Student: The target is the H15 domain of mouse histone H1.9: RKPTMSYVILKTLADKRVHNCVSLATLKKAVSITGYNMTHNTWRFKRVLQNLLDKGMIMHVTCCKGASGSLCLCK

The starting antibody Fv, numbered sequentially along each chain, is: VH: EVQLVQSGAEVKKPGSSVKVSCKASGGTFSNYTYSWVRQAPGQGLEWMGAITPISGVTNYAQKFQGRVTITADESTSTAYMELSSLRSEDTAVYYCARSKFLLPDLDYWGQGTLVTVSS VL: NFMLTQPHSVSESPGKTVTISCTRSSGSIGFSPVQWYQQRPGSAPTTVIYEGTKRPSGVPDRFSGSIDSSSNSASLTISGLKTEDEADYYCQSDDTSTDVWVFGGGTKLTVL

Computed backbone of the complex, before any changes:
């Protein structure tokens, strides 16, 4: 039995020591590692993220890594 | 509540550029992706591209790559589409429409802006 | 990139049922959400189906959507046809790898 995408996303954000902000790529990899085929599930992953954003359980911010800001998700 | 209000109709000469605005109200501007869709007279809908204002990331249909520039100004809650090197076949109604940040379904549409390209 | 192919036109009598198809040329229809838009003359499009099968608030339940993986297609079904359903209908989907959005060519529904 593999965990839901929601659970994996929230757990990944909770595991960060400082601010629980990670890139979409990092979250997608965390979900992929649990056994989801992300080639076939990328839109479901995005829908789950949007639902968490709508509920206020996560938020989006611009990450200040690299030459330009990147999009990150935070708990 | 939610409104996308576009700038008025324009008449342009071939070879010039047009810049259409789309002012959003109702909701937080940066929570959405803004797409531009055009429709030539008697023809279907054609997606041109989109911008996600919070990241500044743009994405363009291959057909318009190199001629279209989509921008956003968060301080005025306004998205813009500029199409250059206009030809007569660019005569169309240009719509802005929005989707939630991560979803591709367009839930609100502007009223459309007619751009006529004639000599 | 991919294309969405729709019949050019369909017609049917009031009270009957019509189905408009939307066939995806490459990639699976089921791996991206499919939207259907209704456009009446002189108006902006409005959503009648999103995410393959869901209806927005205010859209009558005689509008329904379905996905058929075997034919790699989506369908919009309108039952109990009314004259006000006469409009152009567009399907739309995306390529999740490139985030390019694509509309079908559109279908003119005539209610005779």
């Amino acid at each position: 039995r593999k965990p839901t995408m929601s659970y994996v996303i929230l757990k990944t954000l909770a595991d960060k020591r400082v601010h629980n902000c990670v890139s979409l790529a990092t979250l997608k990899k965390a979900v992929s590692i649990t056994g989801y085929n992300m080639t076939h599930n990328t839109w479901r992953f995005k829908r789950v993220l949007q639902n968490l954003l709508d509920k206020g359980m996560i938020m989006h911010v611009t990450c200040c890594k690299g030459a330009s800001g990147s999009l990150c998700l935070c708990k | 509540e939610v409104q996308l209000v576009q700038s008025g109709a324009e008449v342009k000469k071939p070879g010039s550029s047009v810049k259409v605005s789309c002012k959003a109200s109702g909701g937080t501007f940066s929570n959405y992706t803004y797409s531009w869709v055009r429709q030539a007279p008697g023809q279907g809908l054609e997606w041109m591209g989109a911008i996600t204002p919070i990241s500044g990331v743009t994405n363009y249909a291959q057909k318009f790559q190199g001629r279209v520039t989509i921008t956003a100004d968060e301080s005025t809650s306004t998205a813009y589409m500029e199409l250059s090197s206009l030809r007569s076949e660019d005569t169309a109604v240009y719509y802005c429409a929005r989707s939630k940040f991560l979803l591709p379904d367009l839930d609100y549409w502007g009223q459309g802006t007619l751009v006529t390209v004639s000599s | 990139n991919f294309m969405l192919t729709q019949p050019h036109s369909v017609s049917e009598s009031p009270g009957k049922t019509v189905t408009i198809s939307c066939t995806r040329s490459s990639g699976s229809i089921g791996f991206s959400p499919v939207q259907w838009y209704q456009q009446r003359p002189g108006s902006a499009p409005t959503t009648v189906i999103y995410e393959g099968t869901k209806r927005p608030s205010g859209v009558p339940d005689r509008f329904s959507g379905s996905i058929d993986s075997s034919s790699n297609s989506a369908s919009l079904t309108i039952s109990g046809l009314k004259t006000e359903d006469e409009a152009d209908y567009y399907c739309q989907s995306d390529d999740t790898s490139t985030d390019v959005w694509v509309f079908g060519g559109g279908t003119k529904l005539t209610v005779l």

All structures and binding effects here are computed estimates that would need experimental confirmation.

The first round swaps heavy-chain aspartate 105 to isoleucine, at a CDR-H3 position with no steady target contact. True or false: predicted binding falls below that of the starting design.

Tutor: False; it is predicted to bind slightly better and becomes the running best. The isoleucine makes no lasting contact either, and heavy-chain Leu102 stops packing against target Lys46, so the contacts don't explain the gain.

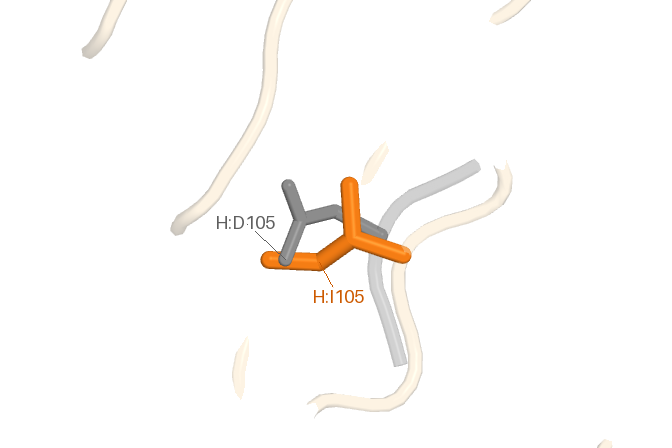
Heavy-chain aspartate 105 to isoleucine, old side chain gray and new orange, with no target residue (blue in other close-ups) near enough to draw. Here and below, any dashes link polar atoms that lie close in one sampled model; the description keeps to bonds found in a majority of the models.

Student: Heavy-chain Lys100 lies against target Gln50 and forms a salt bridge with target Asp54, while light-chain Phe31 rests on target His40. What follows from swapping heavy-chain lysine 100 to aspartate and light-chain phenylalanine 31 to methionine?

Tutor: Predicted binding weakens, and both are dropped. No reliable pose emerges. An acid facing target Asp54 would plausibly turn attraction into repulsion, but this round cannot separate the swaps.

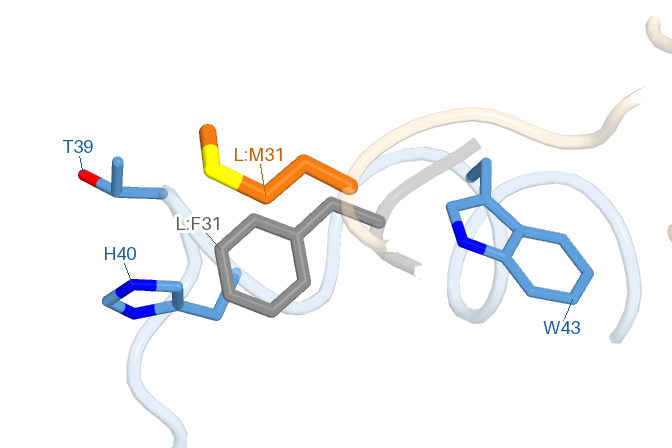
Light-chain phenylalanine 31 to methionine, with target Thr39, His40 and Trp43.

Student: Next come light-chain phenylalanine 31 to isoleucine and glutamate 51 to glutamine. The phenylalanine meets target His40; the glutamate touches target Trp43 and pairs with target Arg47. Does this improve or spoil binding?

Tutor: Neither, by prediction, so the running best stays. The isoleucine only grazes target Thr39 and Trp43, while the glutamine keeps Trp43 but loses the salt bridge. A new backbone hydrogen bond between heavy-chain Ser55 and target Gly69 may compensate, as may light-chain Lys54 no longer sitting near the like-charged target Arg47.

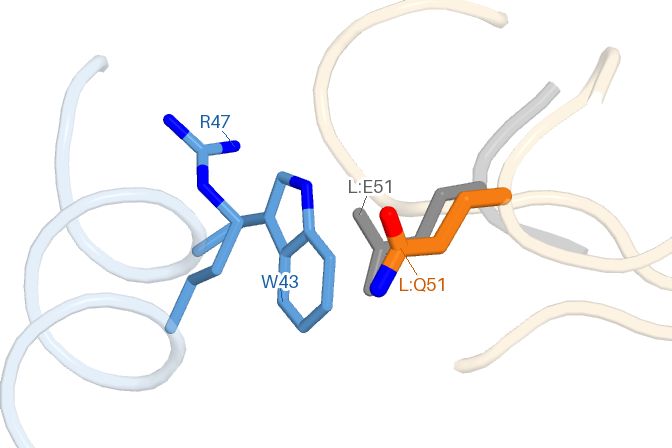
Light-chain glutamate 51 to glutamine, with target Trp43 and Arg47.

Student: Now heavy-chain lysine 100 to aspartate and light-chain phenylalanine 31 to methionine return, joined by light-chain serine 32 to leucine and proline 33 to phenylalanine. The serine brushes target Trp43, and the proline packs against it. How does the interaction change?

Tutor: The modelled interaction is greatly diminished, and nothing is kept. Without a trustworthy pose, the charge reversal remains only a suspect, perhaps compounded by crowding near target Trp43.

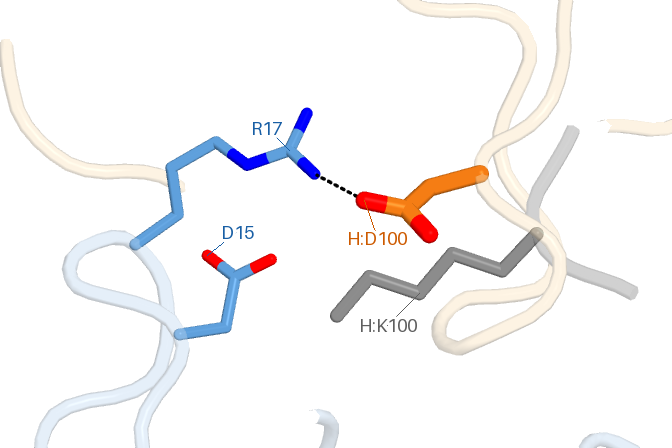
Heavy-chain lysine 100 to aspartate, the old binder overlaid on the new pose, with target Asp15 and Arg17.

Student: Heavy-chain Phe101 contacts target Leu53, His60 and Leu71, and its backbone hydrogen-bonds to target Gln50; heavy-chain Asp107 has no stable contact. With phenylalanine 101 to arginine and aspartate 107 to glutamate, where does the design stand?

Tutor: Ahead in predicted binding, making it the running best. The arginine keeps the backbone bond and gives up the leucines, but now hydrogen-bonds to target His60 while lying against it. That bond may help, though the glutamate, despite making no steady contact, could also contribute.

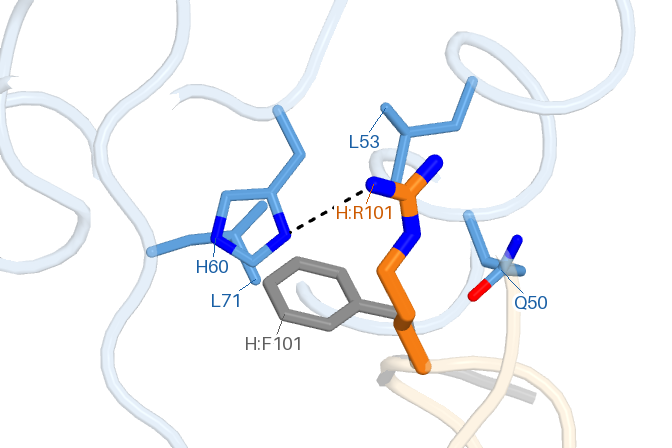
Heavy-chain phenylalanine 101 to arginine, with target Gln50, Leu53, His60 and Leu71.

Student: Heavy-chain Ser99 has no lasting contact with the target. Does swapping serine 99 to glutamine tighten the hold?

Tutor: Seemingly not; the predicted grip loosens, and serine stays. Glutamine finds no partner on the target, CDR-H2 contacts shift, and heavy-chain Arg101 loses its backbone bond to target Gln50. The longer side chain may distort CDR-H3.

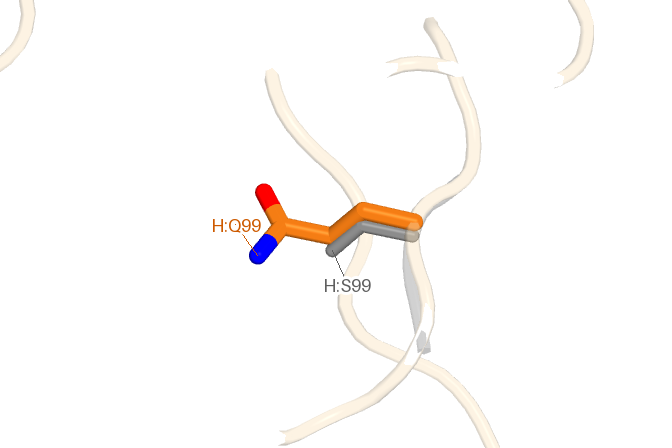
Heavy-chain serine 99 to glutamine, with no target residue near enough to draw.

Student: Heavy-chain tyrosine 32 to phenylalanine alters a CDR-H1 residue without steady target contact. True or false: it binds less well than the running best.

Tutor: False; it is expected to bind about as well, and is not adopted. The ring still doesn't engage the target, so its hydroxyl seems dispensable.

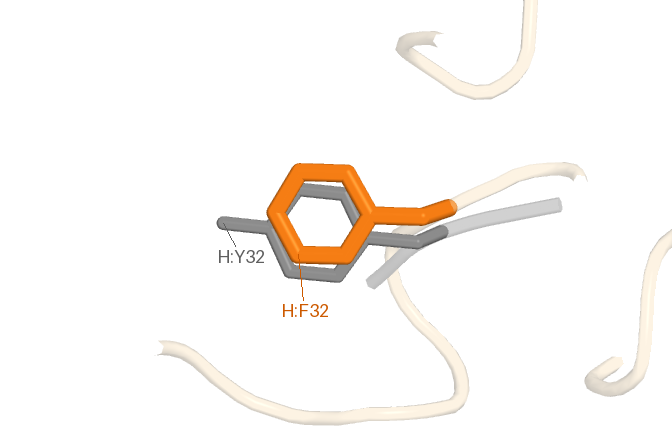
Heavy-chain tyrosine 32 to phenylalanine, with no target residue in drawing range.

Student: This round combines heavy-chain arginine 101 to leucine, leucine 102 to tyrosine and leucine 103 to tyrosine with light-chain aspartate 99 to glutamine. On the target, the arginine binds Gln50 and His60, the first leucine touches Leu49, Gln50 and Leu53, the second touches Arg47 and Gln50, and the aspartate forms a salt bridge with Lys46. What is the consequence?

Tutor: Computed binding becomes weaker, so all are discarded. Heavy-chain Tyr102 reaches further, adding target Leu24, Lys46 and a hydrogen bond to His60. However, heavy-chain Leu101 lacks the arginine's bond to that histidine, heavy-chain Tyr103 leaves target Arg47, and light-chain Gln99 merely skims target Lys46. The lost interactions may outweigh the extra packing.

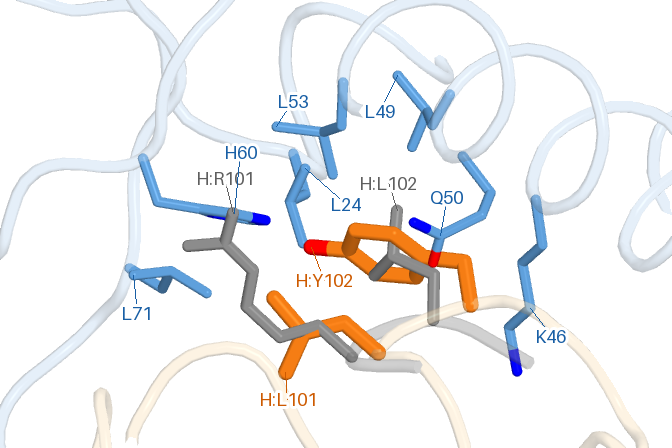
Heavy-chain leucine 102 to tyrosine and arginine 101 to leucine, with target Leu24, Lys46, Leu49, Gln50, Leu53, His60 and Leu71.

Student: Heavy-chain Val57, in CDR-H2, grazes target Ser68 and Gly69. Does valine 57 to alanine tend to improve or spoil binding?

Tutor: It seems to do neither in the predictions, and valine stays. Alanine settles against target Gly69, and heavy-chain Ile54 moves from target His60 to Leu71. This edge of the interface appears to tolerate rearrangement.

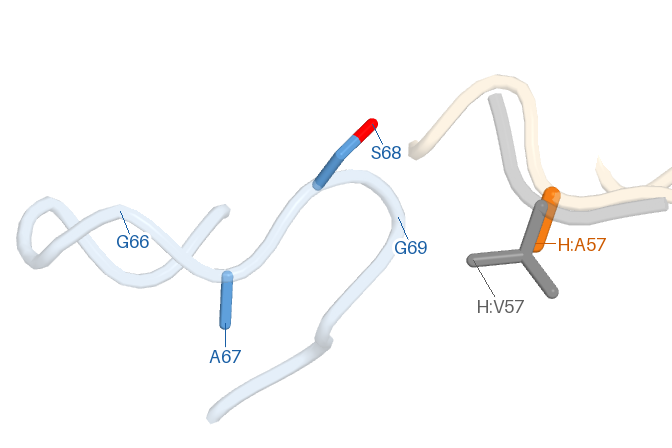
Heavy-chain valine 57 to alanine, with target Gly66, Ala67, Ser68 and Gly69.

Student: Heavy-chain serine 99 to glutamine now comes with light-chain glycine 30 to arginine. The serine has no steady contact, and the glycine brushes target Trp43. State how the interaction alters.

Tutor: It is predicted to diminish, so neither is kept. The arginine likewise only brushes that tryptophan, and the glutamine gains no contact. Since the glutamine alone also sets the design back, it is the likelier cause.

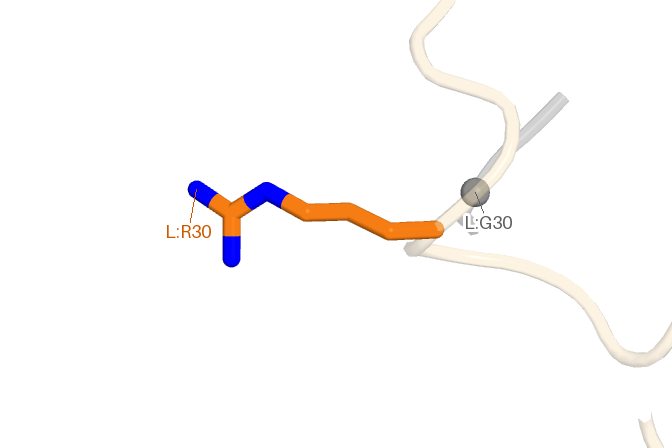
Light-chain glycine 30 to arginine, with no target residue close enough to show.

Student: Light-chain Asp99, in CDR-L3, pairs with target Lys46. Where does aspartate 99 to asparagine stand relative to the running best?

Tutor: Far behind in predicted binding, so aspartate stays. The complex has no dependable pose. Asparagine is nearly the same size but neutral, which suggests that the negative charge facing target Lys46 is what matters. The earlier setback involving glutamine here fits that reading.

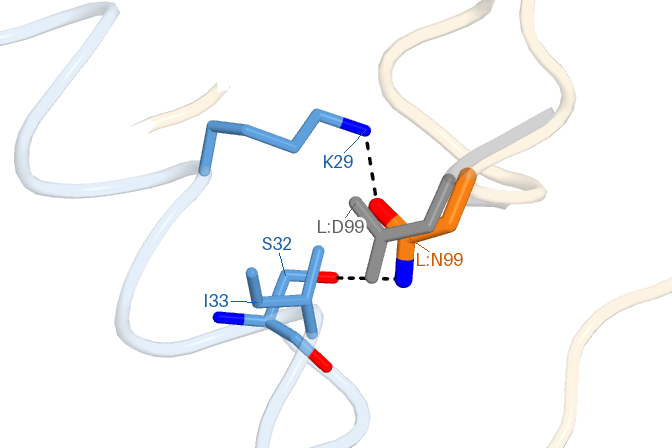
Light-chain aspartate 99 to asparagine, the old binder overlaid on the new pose, with target Lys29, Ser32 and Ile33.

Student: Heavy-chain Arg101 bonds to target Gln50 and His60, and light-chain Pro33 rests on target Trp43. Does the design hold tighter with arginine 101 to phenylalanine and proline 33 to phenylalanine?

Tutor: Seemingly not; its modelled grip stays similar, and the running best stands. Heavy-chain Phe101 regains target Leu53 and Leu71, light-chain Phe33 keeps target Trp43, and heavy-chain Asn31 now hydrogen-bonds to target His60, perhaps standing in for the arginine.

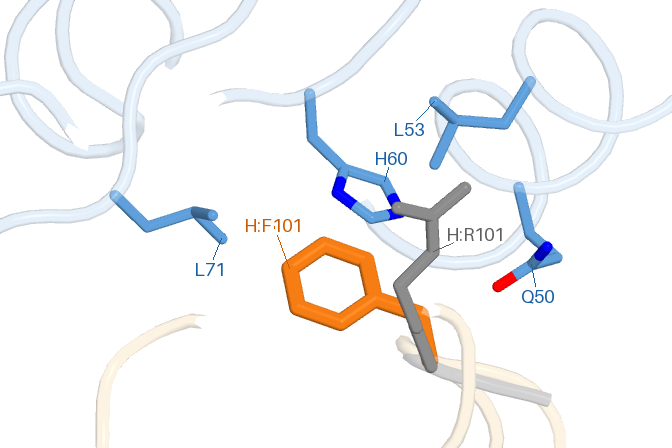
Heavy-chain arginine 101 to phenylalanine, with target Gln50, Leu53, His60 and Leu71.

Student: Next are heavy-chain asparagine 31 to serine and valine 57 to alanine, with light-chain glycine 30 to arginine and tryptophan 101 to leucine. The valine skims target Ser68 and Gly69, the glycine skims target Trp43, and the others lack steady contacts. True or false: binding falls short of the running best.

Tutor: False; it is predicted to bind better, and all four carry forward. None of the new residues touches the target consistently, so the contacts offer no explanation. An effect on loop shape is possible, but no single swap can take the credit.

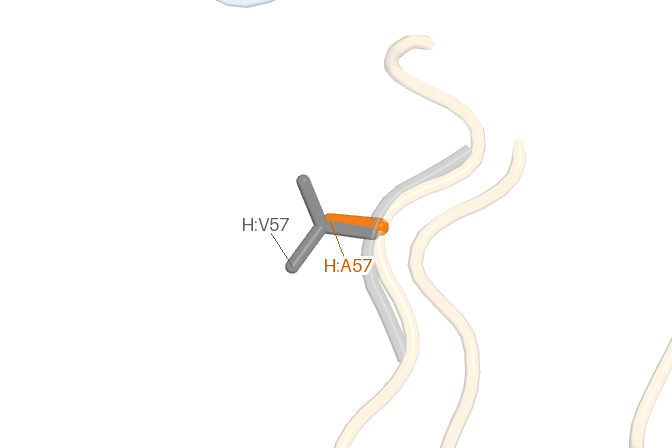
Heavy-chain valine 57 to alanine, the old binder overlaid on the new pose, with no target residue in drawing range.

Student: What consequence do heavy-chain serine 55 to asparagine and lysine 100 to aspartate have alongside light-chain serine 32 to leucine and proline 33 to phenylalanine? On the target, the heavy-chain serine grazes Ser68 and Gly69, the lysine holds Gln50 and Asp54, and the light-chain pair borders Trp43.

Tutor: Predicted binding becomes far weaker, and none is kept. Again no convincing pose appears, as in every round with aspartate at heavy-chain position 100.

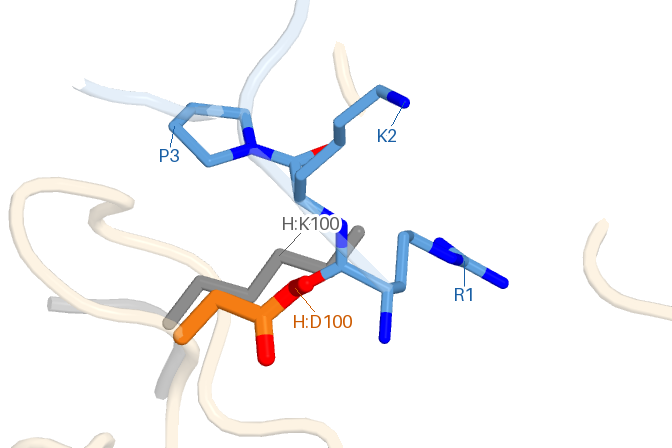
Heavy-chain lysine 100 to aspartate, the old binder overlaid on the new pose, with target Arg1, Lys2 and Pro3.

Student: Does heavy-chain lysine 100 to phenylalanine alone, replacing that same partner of target Gln50 and Asp54, improve or spoil binding?

Tutor: It spoils predicted binding badly, so lysine stays. The ring scarcely reaches target Gln50, the salt bridge is gone, and heavy-chain Arg101 loses target Gln50 and His60. The lysine's charge pairing probably anchors this stretch of CDR-H3.

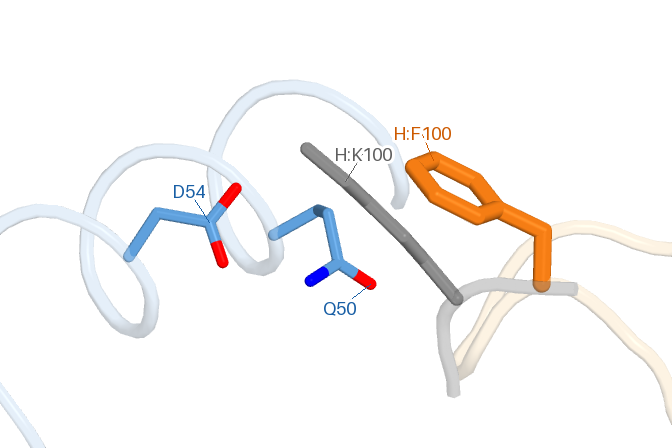
Heavy-chain lysine 100 to phenylalanine, with target Gln50 and Asp54.

Student: Which design is best overall?

Tutor: The one carrying heavy-chain Ser31, Ala57, Arg101, Ile105 and Glu107 with light-chain Arg30 and Leu101. It is predicted to bind far better than the start, with moderate confidence in its interface. Its sequence is: VH: EVQLVQSGAEVKKPGSSVKVSCKASGGTFSSYTYSWVRQAPGQGLEWMGAITPISGATNYAQKFQGRVTITADESTSTAYMELSSLRSEDTAVYYCARSKRLLPILEYWGQGTLVTVSS VL: NFMLTQPHSVSESPGKTVTISCTRSSGSIRFSPVQWYQQRPGSAPTTVIYEGTKRPSGVPDRFSGSIDSSSNSASLTISGLKTEDEADYYCQSDDTSTDVLVFGGGTKLTVL

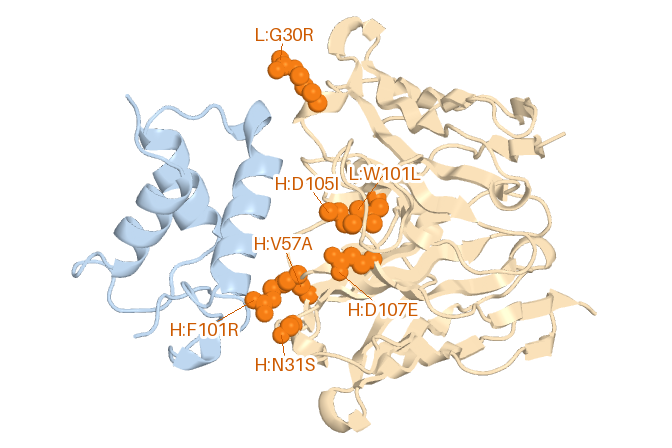
The final complex, target pale blue and binder pale orange, with side chains that differ from the start as orange spheres.

Student: What does this target want from a binder?

Tutor: The predictions favor two charge pairs: a positive heavy-chain Lys100 facing target Asp54, and a negative light-chain Asp99 facing target Lys46. Along the same target helix, heavy-chain Leu102 and Leu103 supply nonpolar packing around Gln50, which also hydrogen-bonds to the CDR-H3 backbone. Heavy-chain position 101 suits a large side chain against target His60, with arginine or phenylalanine both workable, while light-chain Phe31 and Pro33 cover target His40 and Trp43. The salt bridge from light-chain Glu51 looks more negotiable.

The predictions argue against removing either key charge, putting glutamine at heavy-chain position 99, or trading polar bonds for bulk. Most retained swaps make no steady target contact, so the favored approach is to preserve the anchors and vary the loop positions around them.